# A minibinder against a zinc finger Ogr/Delta-type domain-containing protein

The target is a zinc finger Ogr/Delta-type domain-containing protein with the sequence MRVYCQCGAVAHAPKHEQNGDSSDLHCVCSDPNCGHSFVQAVGYKHTLQHSKLSLEQGAFVKQKRIFCGCGSRARITKTNRLSQNCADVYCQCTNTDCGHQFVAFSHYHSPLSPSAKTTDELASALIKSLTPERRKNLHTQLSLF

The starting binder has the sequence SDDDDAEAAELGFTPDELDARLAPVMAANGWYDLETDTFVGSPETYRRMRRMAIRRAKRLLDA

Modelled complex:
């Protein structure tokens, strides 16, 4: 399963945490000029076709891989992107005896650290009030008294 | 008290001046809601962003 940063680059997910029925993927943008890190929530949304094995419906995520509730891996058949970092992921269980078809959600949850671009903009906002011209102008005004 | 506040003071900012300068840029980038005056993230993430901004500014001024 692919996760995208808001900048458009693919993100890696070196860590994850289980949050109830969903997994919180701790993602890092692969663009070295970005480096934004964030949480992407991924989990079961609903079933399209029930399992033939009479197993509990559902799915889970492990290491960016989607699994059917029966324990077999699921294959992604279609991804419907709602935005750059929000998608419905259509899945089919790889166990042909199961036949479960379902939808998983994947969406941006929260930021962890800023991009390099955002950091540069923040720094630029701080620097604008400390120009040598501003210091010289203040010194000139004080010397007139 | 905080090392970041001391570094901001070296640049000539009080903590309130620093926060006021950062908030509009944070809002433009989706990190702050100006209507509710709330940061989008944990207090630790906010402190990290302040530190990163201050240190980046110092590096650019030293160049």
């Amino acid at each position: 399963m692919r996760v995208y940063c808001q900048c458009g680059a693919v993100a890696h997910a070196p860590k994850h945490e289980q949050n109830g029925d969903s997994s919180d993927l701790h993602c890092v943008c692969s663009d070295p000029n970005c480096g934004h890190s964030f949480v992407q929530a991924v989990g079961y949304k609903h079933t399209l076709q029930h399992s033939k094995l009479s197993l509990e419906q559902g799915a889970f995520v492990k290491q960016k891989r989607i699994f059917c509730g029966c324990g077999s891996r699921a294959r992604i058949t279609k991804t419907n992107r709602l935005s750059q970092n929000c998608a419905d992921v259509y899945c089919q269980c790889t166990n042909t005896d199961c036949g479960h078809q379902f939808v998983a959600f994947s969406h941006y949850h929260s930021p962890l650290s800023p991009s390099a671009k955002t950091t540069d903009e923040l720094a630029s906002a701080l620097i604008k009030s400390l120009t040598p011209e501003r210091r010289k102008n203040l010194h000139t005004q004080l010397s007139l008294f | 008290s905080d090392d970041d506040d001391a570094e901001a003071a070296e640049l000539g900012f009080t903590p309130d001046e620093l926060d006021a300068r950062l908030a509009p840029v944070m809002a433009a980038n989706g990190w702050y809601d100006l209507e509710t005056d709330t940061f989008v993230g944990s207090p630790e993430t906010y402190r990290r962003m302040r530190r990163m901004a201050i240190r980046r500014a110092k590096r650019l001024l030293d160049a």

All structures and changes in binding described here are computational predictions, unconfirmed by measurement.

## The hydrophobic face of the target helix

With F13→W, V40→T, M49→E and A57→S, the binder's predicted association with the target deteriorates sharply. In the starting design, which serves as the parent, F13 lies against target L126 and L130, V40 against target P111, M49 against target P114, and A57 against target A123, L126 and I127. The mutant cannot be placed reliably, but adding polarity opposite these nonpolar residues is a plausible cost.

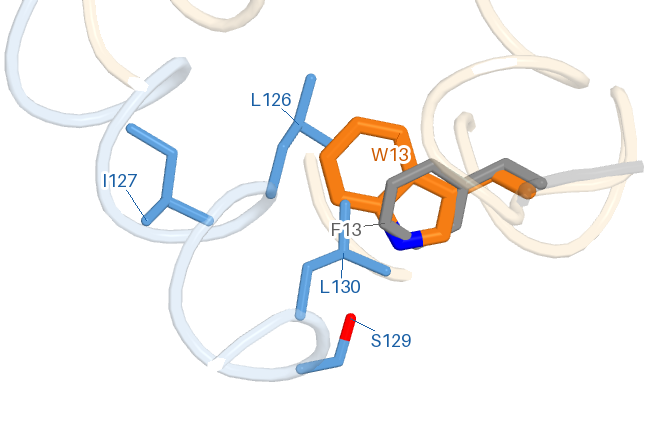
F13→W overlaid on the parent's pose, with the old side chain gray, the new one orange, and target L126, I127, S129 and L130 blue. Here and below, any dashes link polar atoms that lie close in one sampled model; the text follows the consensus of the predictions, so the two can differ.

Adding V40→T and A57→W to the parent should make binding weaker. The small methyl group of binder A57 sits among target A123, L126 and I127, where an indole ring may not fit. The mutant's position is uncertain, however, and the threonine could also contribute.

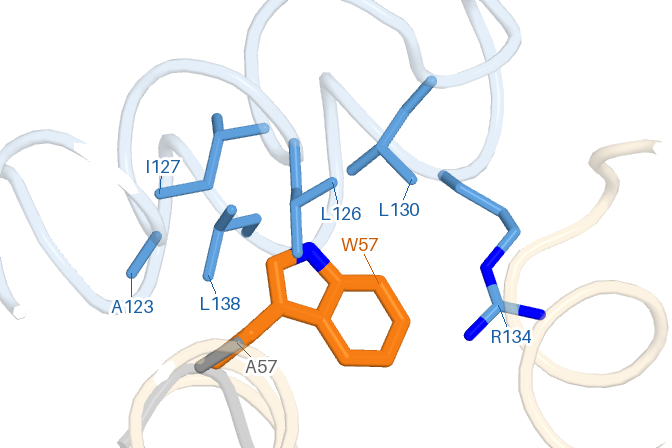
A57→W beside target A123, L126, I127 and L130.

Together, L22→V, V25→Y, T45→K and M52→F make predicted binding much weaker. On the parent's second helix, L22 meets target L122 and L126, and V25 meets target E121 and L122. On its third, T45 grazes target P111 and L112, and M52 rests on target P114. No dependable arrangement emerges for the mutant, perhaps because the aliphatic surface facing target L122 is reshaped.

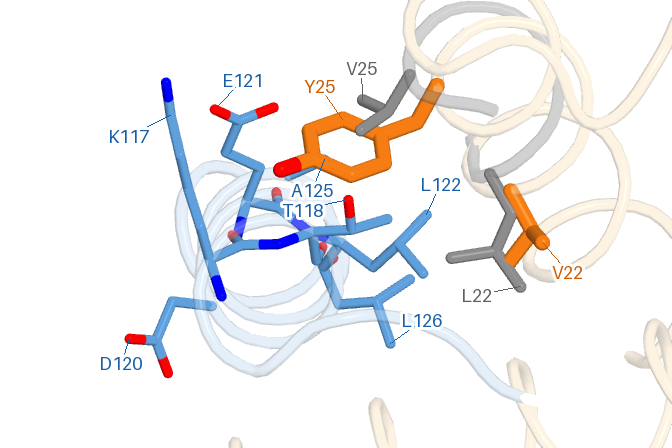
V25→Y and L22→V overlaid on the parent's pose, near target E121, L122, A125 and L126.

Carrying F13→M, V40→F, M52→L and A53→E, the binder is expected to bind far worse than the parent. Binder A53 originally sits against target L122, so glutamate might bury a charge against a leucine. The new contacts are unresolved, and the accompanying hydrophobic exchanges cannot be excluded as causes.

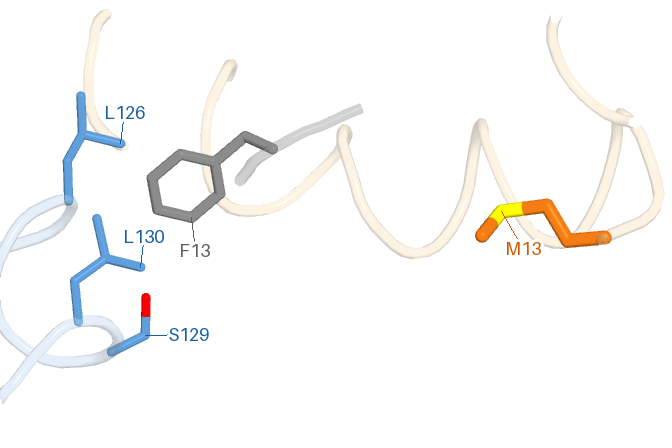
F13→M overlaid on the parent's pose, near target L126, S129 and L130.

The mutant with L11→I, R48→K, A53→G and A57→R shows greatly reduced binding in the prediction. The parent's L11 and R48 only brush the target, whereas both alanines face its hydrophobic helix. Glycine may loosen the binder's third helix and arginine may bring charge too near target L126 and I127, though no trustworthy structure is available to check this.

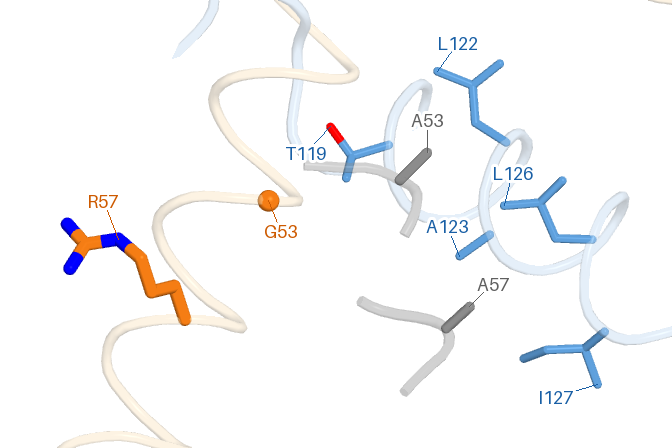
A57→R and A53→G overlaid on the parent's pose, near target L122, A123, L126 and I127.

The computed affinity conferred by L18→V and L22→R falls far below that of the parent. Both binder leucines originally touch target L126, and L22 also reaches target L122. Shortening one and charging the other probably disrupts this leucine cluster, although the mutant's placement is unclear.

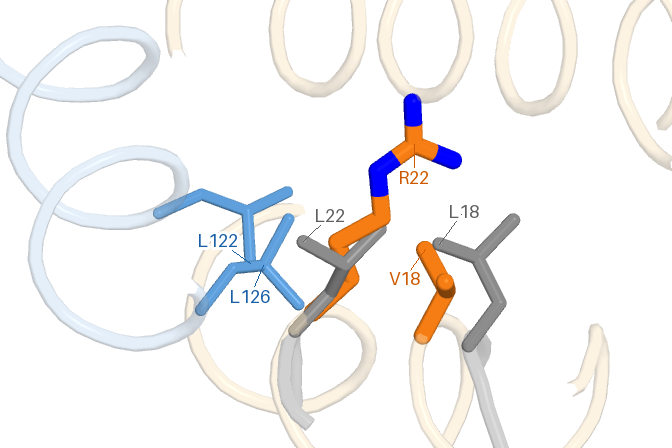
L22→R and L18→V beside target L122 and L126.

## The polar margins and the neighbouring strand

With F13→Y, N29→D, V40→M and R56→Q, the modelled association seems to deteriorate. In the parent, N29 hydrogen-bonds to target T118 and E121, and R56 forms a salt bridge with target D120. The mutations make the binder more negative opposite these acidic residues, a possible penalty that the poorly defined complex cannot confirm.

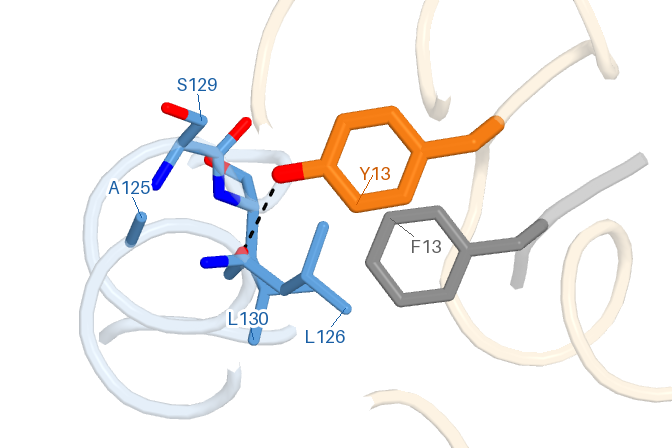
F13→Y beside target A125, L126, S129 and L130.

Introducing R21→Q, L22→I, R56→Y and A57→R is predicted to make binding far weaker. The parent's R21 lies along target L126 and S129, and its R56 along target T119 and A123. Arginine at binder position 57 again accompanies a large loss, consistent with a poor site for charge, but the mutations are not separated and their contacts remain unknown.

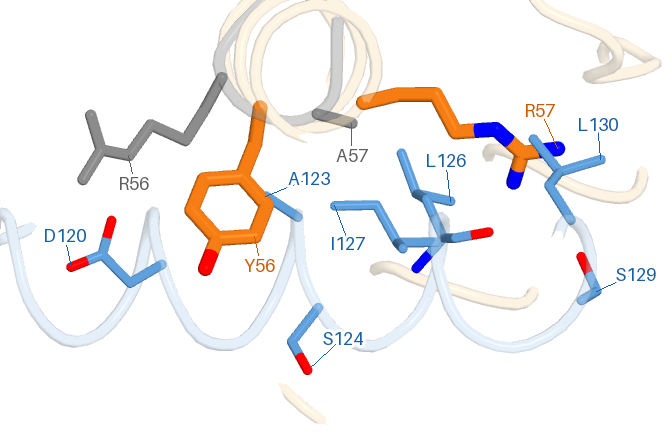
R56→Y and A57→R overlaid on the parent's pose, near target D120, A123, L126 and I127.

The pair D37→G and V40→P makes predicted binding much stronger. Both lie in a binder loop. Position 37 has no lasting target contact before or after, while position 40 moves from target P111 to S110. Nearby, binder F39 now meets target P111, and binder W31 gains a hydrogen bond to target Y108 and trades contact with target S113 for T118. Binder N29 loses its hydrogen bond to target E121 and its close packing against T118.

Glycine permits unusual backbone angles and proline restricts them, so the pair may reshape the loop to present its aromatic residues better. This mutant becomes the parent.

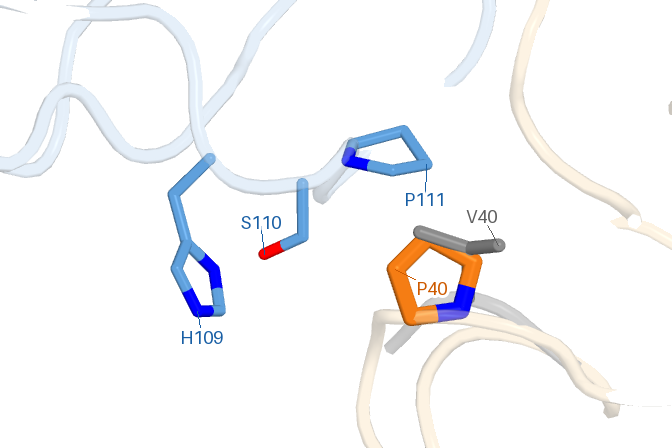
V40→P beside target H109, S110 and P111.

Carrying R21→N and R48→Y, the binder is expected to bind much like the new parent. Binder N21 hydrogen-bonds to target S129, which the arginine simply leans against. Binder Y48 rests on target S113, giving up the arginine's hydrogen bond to the backbone of target L112. These exchanges may be minor or may cancel, and the parent is kept.

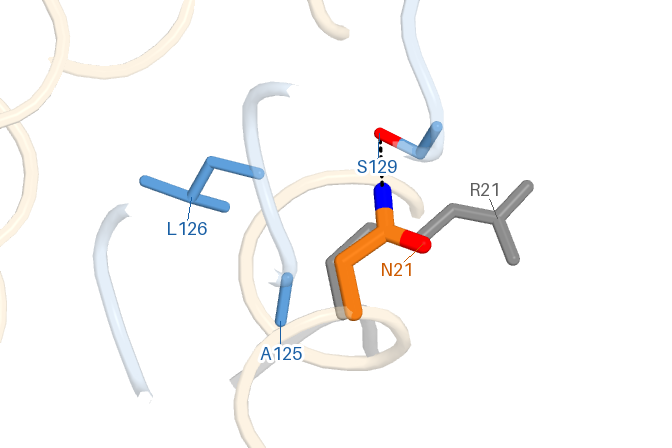
R21→N beside target A125, L126 and S129.

## Where the binder's second and third helices meet the target

The mutant bearing L22→I, N29→I, G41→K and A63→L shows reduced binding in the model. Binder I22 still meets target L122 and L126, K41 skims target H109 and P111, and L63 newly reaches target L138 and L142. However, binder I29 cannot keep the asparagine's hydrogen bond to target T118, and the bond from binder W31 to target Y108 also disappears. These polar losses may outweigh the added hydrophobic contact.

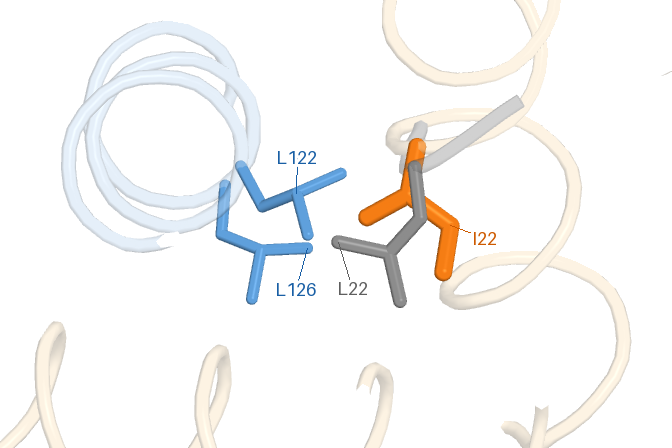
L22→I beside target L122 and L126.

The predicted affinity conferred by R21→N and A57→L trails that of the parent. Binder N21 again hydrogen-bonds to target S129. Binder L57 keeps target L126 and I127 but loses A123, while binder L61 shifts from target I127 to L138. This suggests that the larger side chain alters how the third helix sits, without establishing that as the cause.

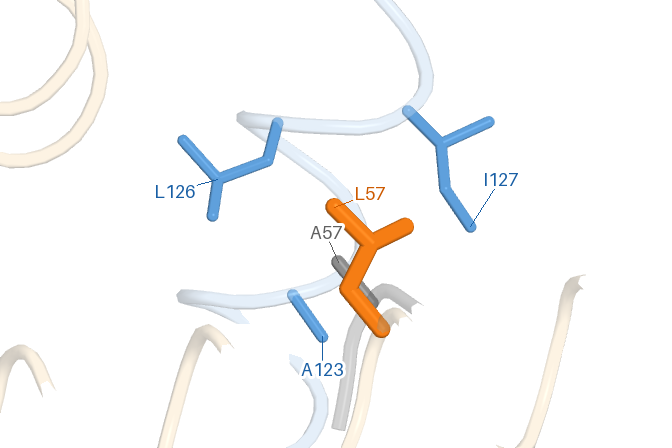
A57→L beside target A123, L126 and I127.

With L22→A and R56→N, the computed association deteriorates severely. Alanine is probably too short to span target L122 and L126 as the parent's leucine does, and asparagine lacks both the arginine's charge and its reach along target T119 and A123. The mutant has no reliable bound structure to distinguish these effects.

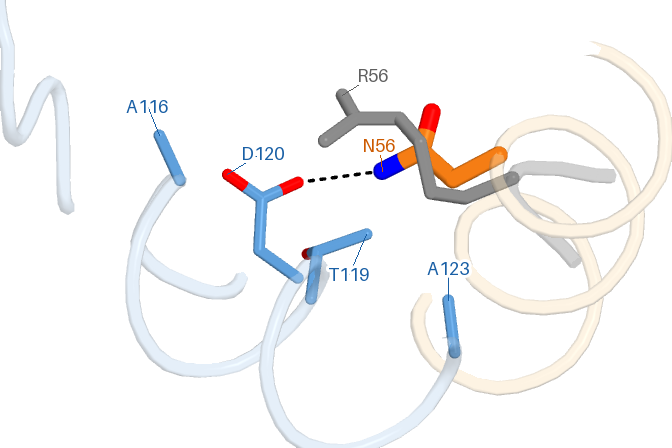
R56→N beside target T119, D120 and A123.

Adding R21→A and A57→L should leave predicted binding about the same, and neither is retained. Binder A21 only grazes target A125, L126 and S129, and L57 again loses target A123. Binder L61 leaves target I127, and N29 loses its hydrogen bond to target T118. Leucine at binder position 57 is therefore tolerable in some settings, though the contacts do not explain why it fares better with A21 than with N21.

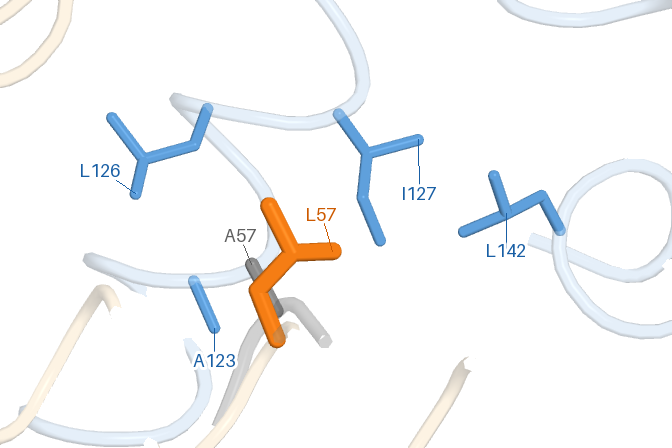
A57→L beside target A123, L126, I127 and L142.

Combining V25→Y with L61→I makes modelled binding much weaker. Binder Y25 touches target A125 in place of E121 and L122. Binder I61 keeps target I127 and lies against H139 and L142, but loses target L130 and a backbone hydrogen bond to H139. Poorer coverage of target L122 and L130 may explain the decline, which occurs even though binder N29 regains its bond to target E121.

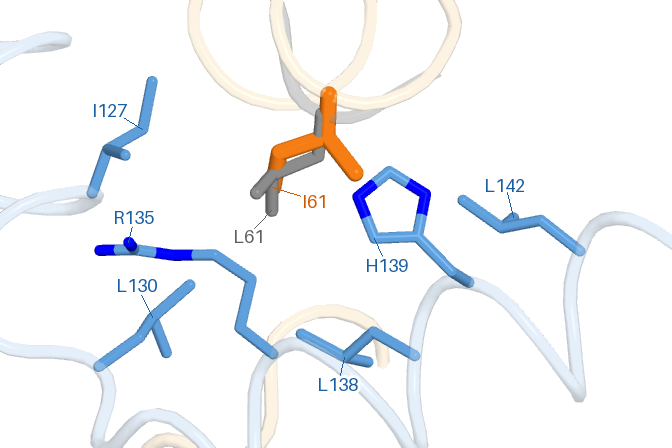
L61→I beside target I127, L130, H139 and L142.

Carrying V25→I and R56→L, the binder is predicted to bind worse than the parent. Binder I25 preserves the contacts with target E121 and L122, while L56 lies against target T119, D120 and A123 without the arginine's salt bridge. Either the extra bulk at position 25 or the lost charge pair could matter in this setting.

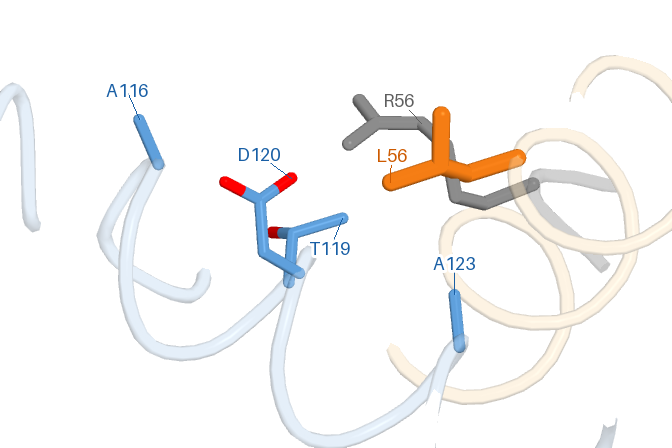
R56→L beside target A116, T119, D120 and A123.

The computed affinity conferred by P40→V, R48→Y, M49→I and R56→L exceeds that of the parent. The binder's restored V40 stays against target S110. Its Y48 exchanges a hydrogen bond to the target L112 backbone for contact with S113 and P114, its I49 maintains contact with target P114, and its T45 settles against target P111. Binder L56 again replaces the salt bridge with close packing.

Aromatic and aliphatic side chains suit proline rings, so better coverage of the target's prolines is a reasonable explanation, although no single mutation can be credited. Evidently neither binder P40 nor the salt bridge is indispensable. This mutant becomes the parent.

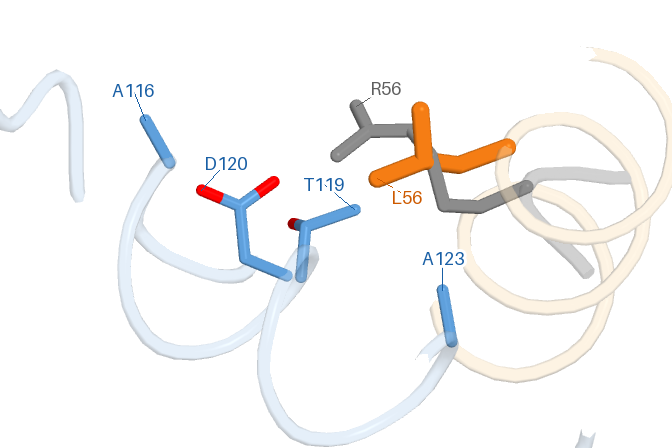
R56→L with target T119, D120 and A123 alongside.

The mutant with I49→S and A57→L shows sharply reduced binding in the prediction. Its placement is uncertain, but a small, polar serine would probably cover target P114 less well than the parent's isoleucine. The mixed results for A57→L in earlier mutants leave room for a contribution from both mutations.

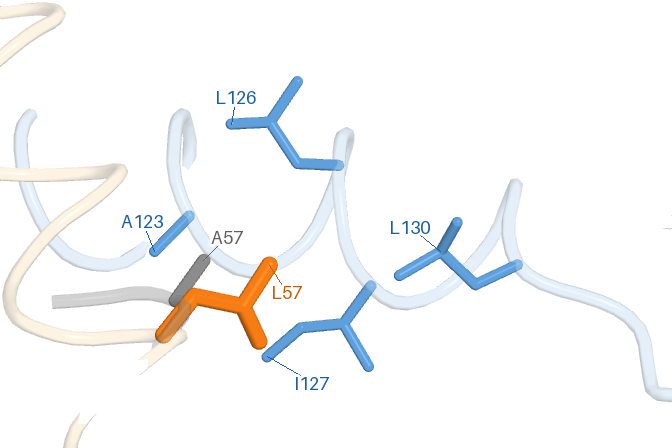
A57→L overlaid on the parent's pose, near target A123, L126, I127 and L130.

With F13→K, T45→I, A53→F and L60→N, the predicted association deteriorates greatly. In the parent, F13 covers target L126 and L130, T45 meets target P111 and L112, A53 meets target L122, and L60 meets target I127. Lysine and asparagine may strip away hydrophobic contact while phenylalanine crowds the alanine's site, but the mutant's geometry is too doubtful to tell.

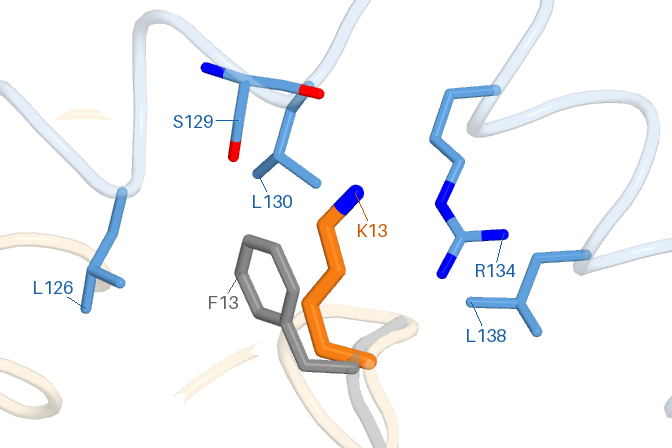
F13→K overlaid on the parent's pose, near target L126, S129, L130 and R134.

## The interface as a whole

The best design carries D37→G, R48→Y, M49→I and R56→L, with position 40 back at valine. Its interface is modelled with confidence, and it is predicted to bind far better than the starting binder.

Its sequence is SDDDDAEAAELGFTPDELDARLAPVMAANGWYDLETGTFVGSPETYRYIRRMAIRLAKRLLDA

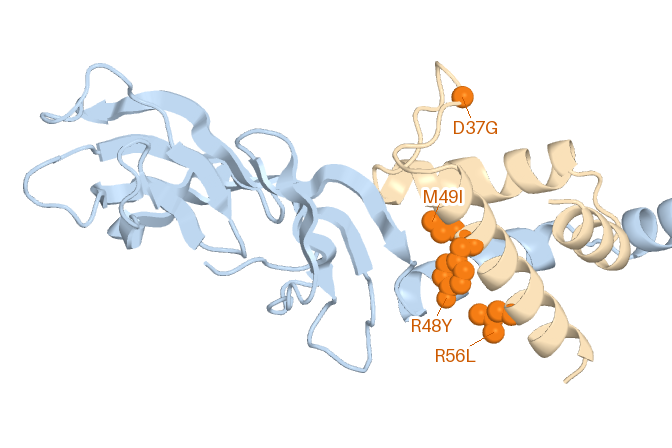
The final complex, with the target pale blue, the binder pale orange, and side chains that differ from the start shown as orange spheres.

The predictions favor a continuous nonpolar surface against target L122, A123, L126, I127 and L130. The binder supplies it through an aromatic F13, aliphatic L18, L22, V25, L60 and L61, and small alanines at positions 53 and 57. At the margin, binder position 56 can face target D120 with arginine or, in the final combination, leucine.

Along target Y108 to P114, they favor a binder loop that contains G37, lays W31 and F39 against target P111, and lets W31 hydrogen-bond to target Y108. Binder Y48 and I49 cover target P114, and N29 provides a hydrogen bond to target T118.

The predictions disfavor charged residues at binder positions 13, 22, 49, 53 and 57, shortened side chains at 22 and 49, and bulky aromatics at 25, 53 and 57. Because every mutant combines mutations, these preferences are inferred from combinations and are less certain for any position taken alone.